Side-chain replacements in a nanobody modelled against arsenate reductase

The starting design was a nanobody that sat against a largely helical surface of arsenate reductase from Abyssicoccus albus, touching it with all three complementarity-determining regions (CDRs) and part of its framework. The structures and effects described here are computed predictions, plausible but untested by experiment.

Target sequence: MMLKVYELKSCSTCKKAIKTLDDHDIPYERIDIRENPPTMDVLTHVIGLDDVDLDQMLNKRGNSYKELGLKEKLSDMAMTDVLKLMASDGMLIKRPFVYDGEQASFGFKESEFTNKWLNQ

Starting nanobody sequence: QVQLQESGGGLVQPGGSLRLSCAASGRIYSTDTFSWFRQAPGKEREFVAVADLNLVDIFYADSVQGRFTVSRDDAKNTVYLQMNSLKPEDTAVYYCAIFRNSGGRIRLSYWGQGTQVTVSA

Residues were numbered sequentially along each chain, without an antibody scheme. Each candidate was compared with the parent sequence, meaning the best design at that point.

The F59V variant was predicted to be a weaker binder than the parent sequence. Phe59, in CDR2, had rested against target Met40, and the shorter valine probably could not reach as far, although its placement was uncertain.

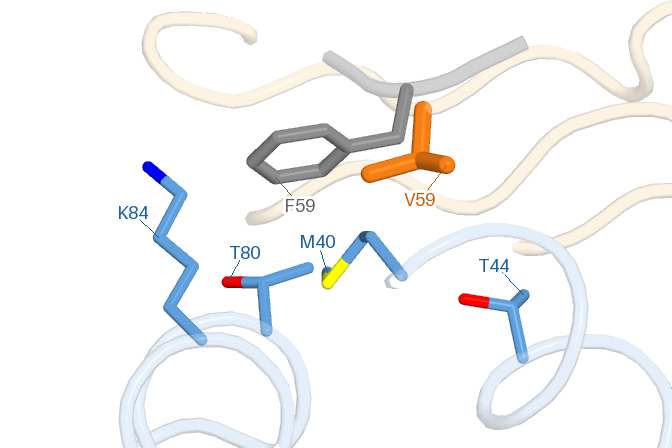
F59V beside target Met40, Thr44, Thr80 and Lys84, with the old side chain in gray, the new in orange and target residues in blue. Here and below, any dashes link polar atoms that lie close in one sampled model; a bond that most other predictions lack is treated as absent in the text.

When T33I was introduced, predicted binding was severely impaired. Thr33, in CDR1, had lain against target Met79 and hydrogen-bonded to its backbone. No reliable pose emerged, but a larger, nonpolar side chain would plausibly fit poorly against polar backbone groups.

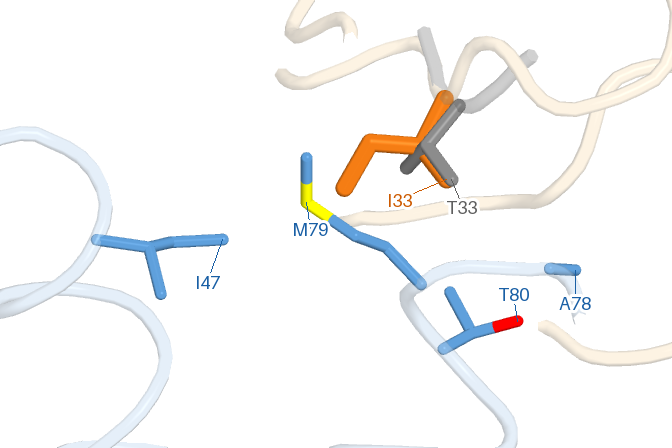
T33I with target Ile47, Ala78, Met79 and Thr80.

Computed affinity was compromised by N101Y. Asn101, in CDR3, had formed a hydrogen bond to the backbone of target Leu74. Tyrosine could not be placed with confidence, and its ring may have been too large to preserve that bond.

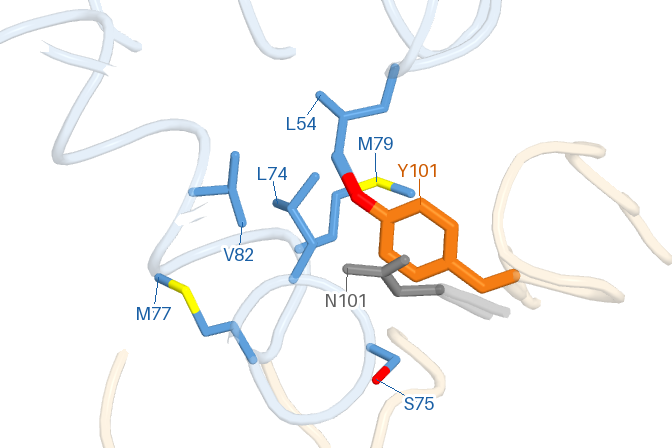
N101Y near target Leu74, Ser75 and Met77.

N101D yielded a candidate expected to grip the target far less firmly. Aspartate resembles asparagine in size but lacks the amide hydrogens that a backbone carbonyl at target Leu74 could accept. This loss, or the added charge near an acidic surface, may have been responsible, though the pose was unresolved.

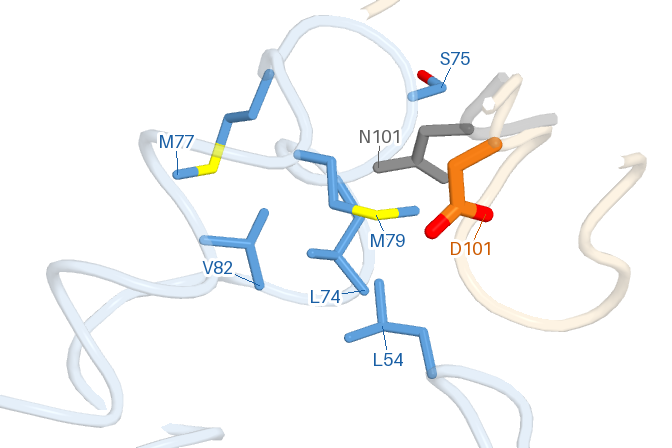
N101D near target Leu74, Ser75 and Met77.

Modelled binding after D57Q was about on par with that of the parent sequence, which was retained. Asp57, in CDR2, had formed a salt bridge with target Lys84 while lying close to the like charge of target Asp81. Glutamine hydrogen-bonded to both, so the relief of repulsion perhaps offset the lost attraction.

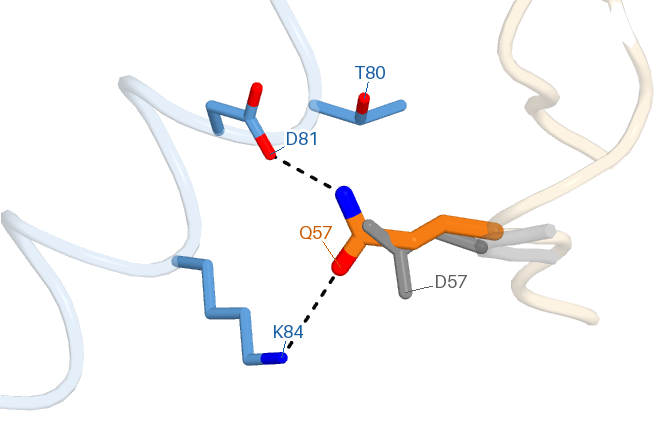
D57Q with target Thr80, Asp81 and Lys84.

The D52Y variant was predicted to be a much weaker binder. Asp52, in CDR2, had only grazed target Ala78 and Thr80, so lost contacts hardly explained the result. Tyrosine may have crowded the interface, but there was no dependable structure to show this.

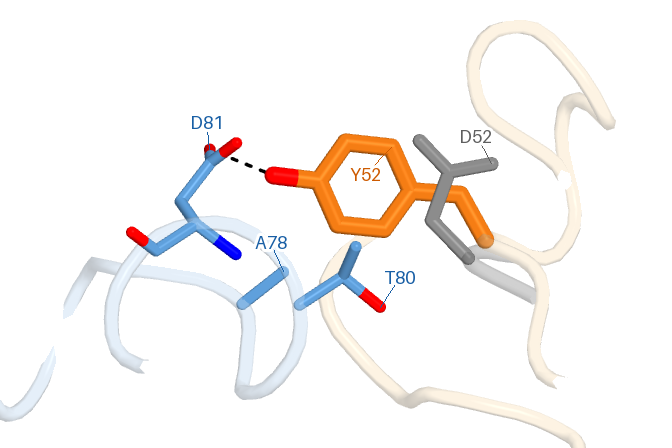
D52Y beside target Ala78, Thr80 and Asp81.

With T31E, the prediction was a large impairment of binding. Thr31, in CDR1, had leaned on target Asp76 and Met77. The glutamate's position was uncertain, but repulsion from that aspartate was a reasonable explanation.

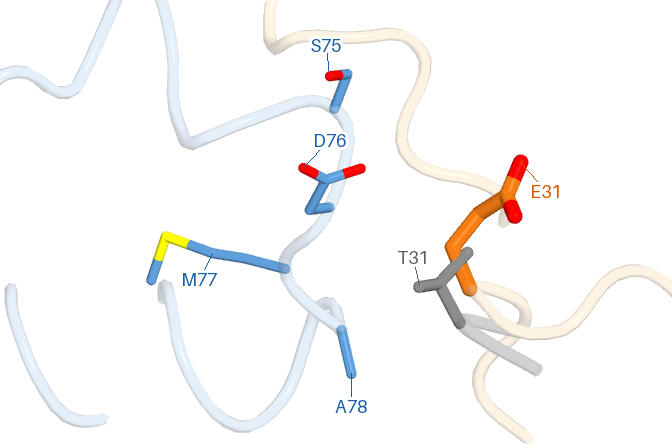
T31E alongside target Ser75 to Ala78.

Expected affinity was heavily compromised by D57H. Histidine, being mostly neutral, would give up the salt bridge to target Lys84, and its rigid ring might not supply the compensating hydrogen bonds of an amide. The model did not settle on a pose.

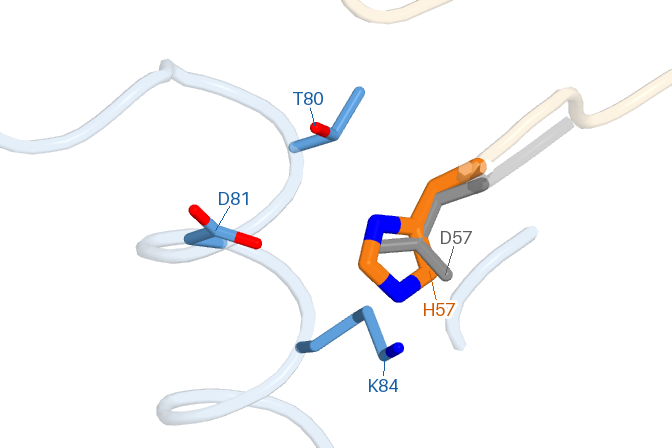
D57H with target Thr80, Asp81 and Lys84.

F99Q gave a nanobody predicted to hold the target less firmly. Phe99, in CDR3, had packed against target Ile47. Glutamine was not reliably located, but a long polar side chain probably suited this hydrophobic patch poorly.

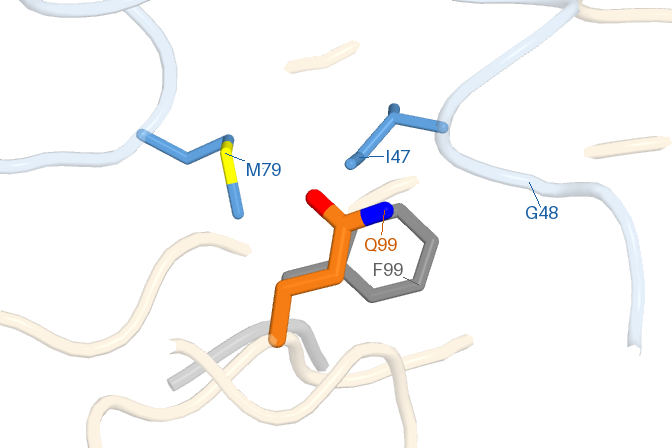
F99Q near target Ile47, Gly48 and Met79.

Computed binding after T31W was worse than that of the parent sequence. The indole may have been too bulky for the space threonine had occupied beside target Asp76 and Met77, although its own contacts could not be established.

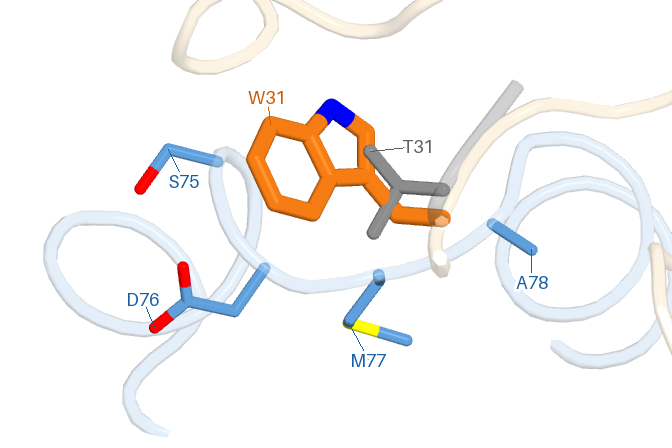
T31W alongside target Ser75 to Ala78.

The T33D variant was predicted to be a far stronger binder and became the parent sequence. Aspartate kept threonine's packing and backbone hydrogen bond at target Met79, and added hydrogen bonds to the backbone and side chain of target Thr80. A short carboxylate is well suited to accepting such bonds near the start of a helix, where backbone amides are often exposed.

CDR3 also gained contacts. Binder Asn101 met target Ser75, binder Ile106 made a backbone-to-backbone hydrogen bond with target Leu54, and binder Arg107 formed a salt bridge with target Asp53. The benefit may therefore have reflected better seating of the whole nanobody.

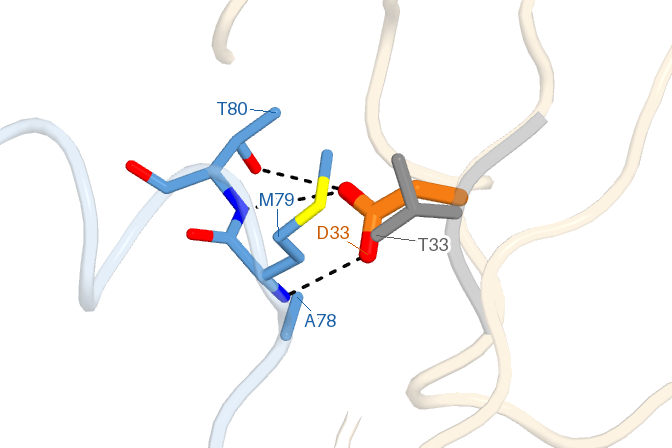
T33D with target Ala78, Met79 and Thr80.

When D57N was added, predicted binding improved, and the replacement was carried forward with T33D. Asparagine exchanged the salt bridge to target Lys84 for hydrogen bonds to both that lysine and target Asp81, while removing the pairing of like charges. Glutamine had made the same bonds without benefit, so either the shorter side chain or the changed parent sequence may have mattered.

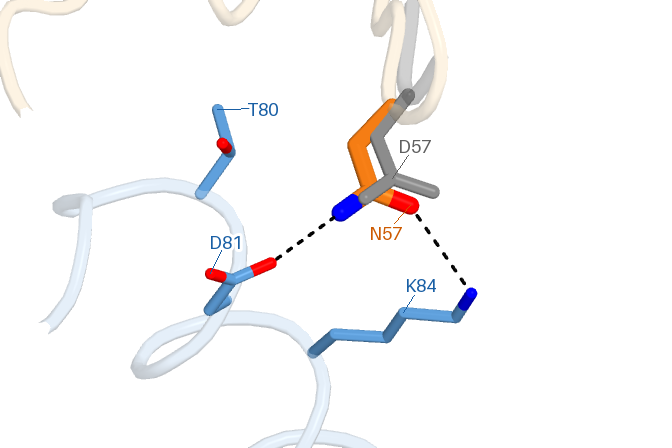
D57N with target Thr80, Asp81 and Lys84.

Modelled affinity was improved by F99G, which joined the parent sequence. The phenyl ring had contacted target Ile47 and Met79, whereas glycine only brushed the methionine. Elsewhere, binder Ile106 gained packing against target Leu74 and a backbone hydrogen bond to target Asp55, and framework Glu44 hydrogen-bonded to target Gln103. Binder Thr31 and Phe59 lost their packing against target Met77 and Thr80, respectively. Removing the side chain may have let CDR3 settle in a way that glutamine had not allowed in the earlier background.

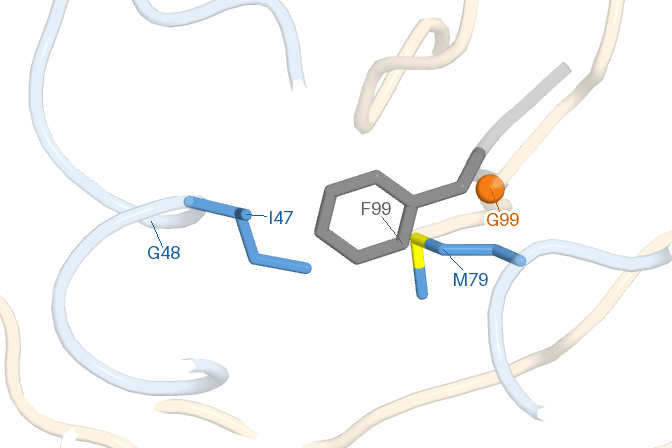
F99G near target Ile47, Gly48 and Met79.

D33S yielded a candidate expected to grip about as firmly as the parent sequence, and Asp33 was kept. Serine lost the hydrogen bonds to target Met79 and Thr80 and scarcely reached either, while binder Phe59 lost contact with target Lys84. The contacts did not explain this tolerance, though the remodelled interface may have depended less on position 33.

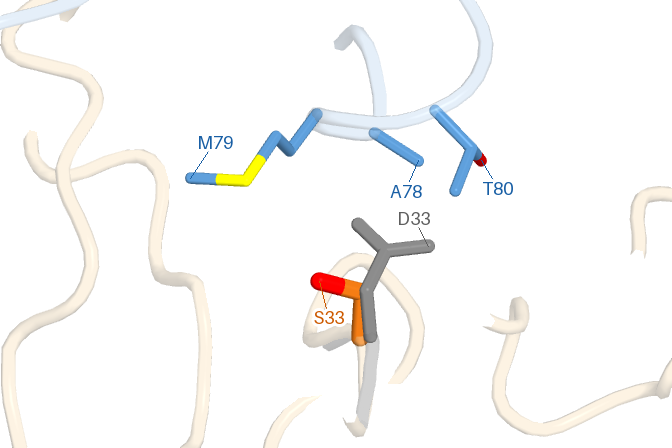
D33S with target Ala78, Met79 and Thr80.

Predicted binding after L108V was roughly level with that of the parent sequence, and the replacement was not adopted. Both leucine and valine at this CDR3 position lay against target Ile47 and Met79, suggesting that either aliphatic side chain covered the patch adequately.

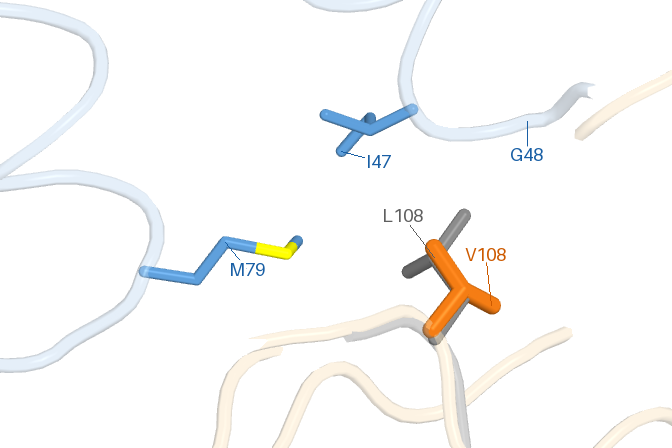
L108V beside target Ile47, Gly48 and Met79.

The T31I variant was essentially no different in computed binding, and Thr31 stayed. By this stage threonine only skimmed target Asp76, Ala78 and Met79, and isoleucine made similarly faint contact with target Ser75 to Ala78. A neutral residue of moderate size apparently mattered little at so loose a contact.

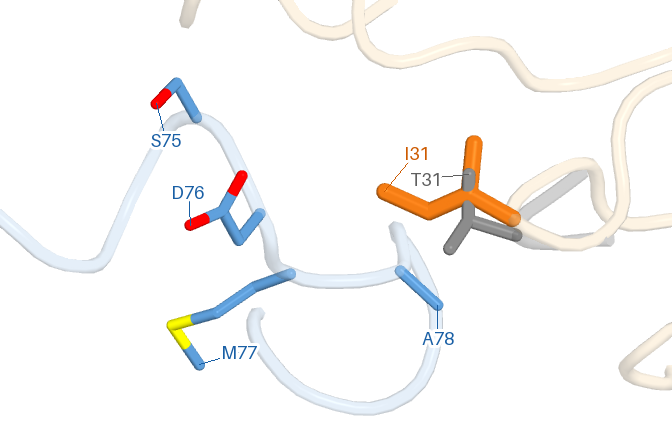
T31I alongside target Ser75 to Ala78.

The best design overall was T33D/D57N/F99G. It was predicted to bind far better than the starting design, and its interface was modelled with confidence.

Final nanobody sequence: QVQLQESGGGLVQPGGSLRLSCAASGRIYSTDDFSWFRQAPGKEREFVAVADLNLVNIFYADSVQGRFTVSRDDAKNTVYLQMNSLKPEDTAVYYCAIGRNSGGRIRLSYWGQGTQVTVSA

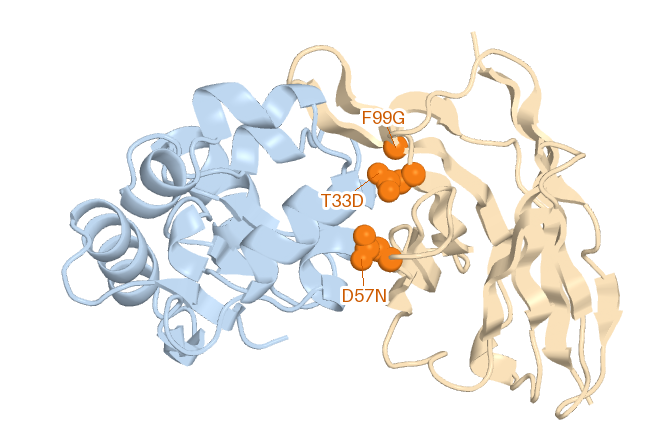
The final complex, with the target in pale blue, the nanobody in pale orange and the T33D/D57N/F99G replacements as orange spheres.

Taken together, the predictions favored a small polar residue at binder position 33, facing target Met79 and Thr80. Aspartate gave the largest gain, and serine matched it once the other replacements were present. They also favored asparagine at 57, whose hydrogen bond to target Lys84 persisted in the final model, and glycine at 99. Among unchanged residues, they supported the aromatic Phe59 against target Met40, the amide of Asn101 against the backbone of target Leu74 and Met77, and an aliphatic residue at 108 over target Ile47 and Met79.

Other parts of the final interface were never varied. These included framework Phe37 and Phe47 on the helix around target Thr44, binder Ile106 against target Leu54, and salt bridges from binder Arg45 to target Asp50 and from binder Arg105 and Arg107 to target Asp53. The replacements that the predictions disfavored, all tried in the starting background, were glutamate or tryptophan at 31, isoleucine at 33, tyrosine at 52, histidine at 57, valine at 59, glutamine at 99, and aspartate or tyrosine at 101.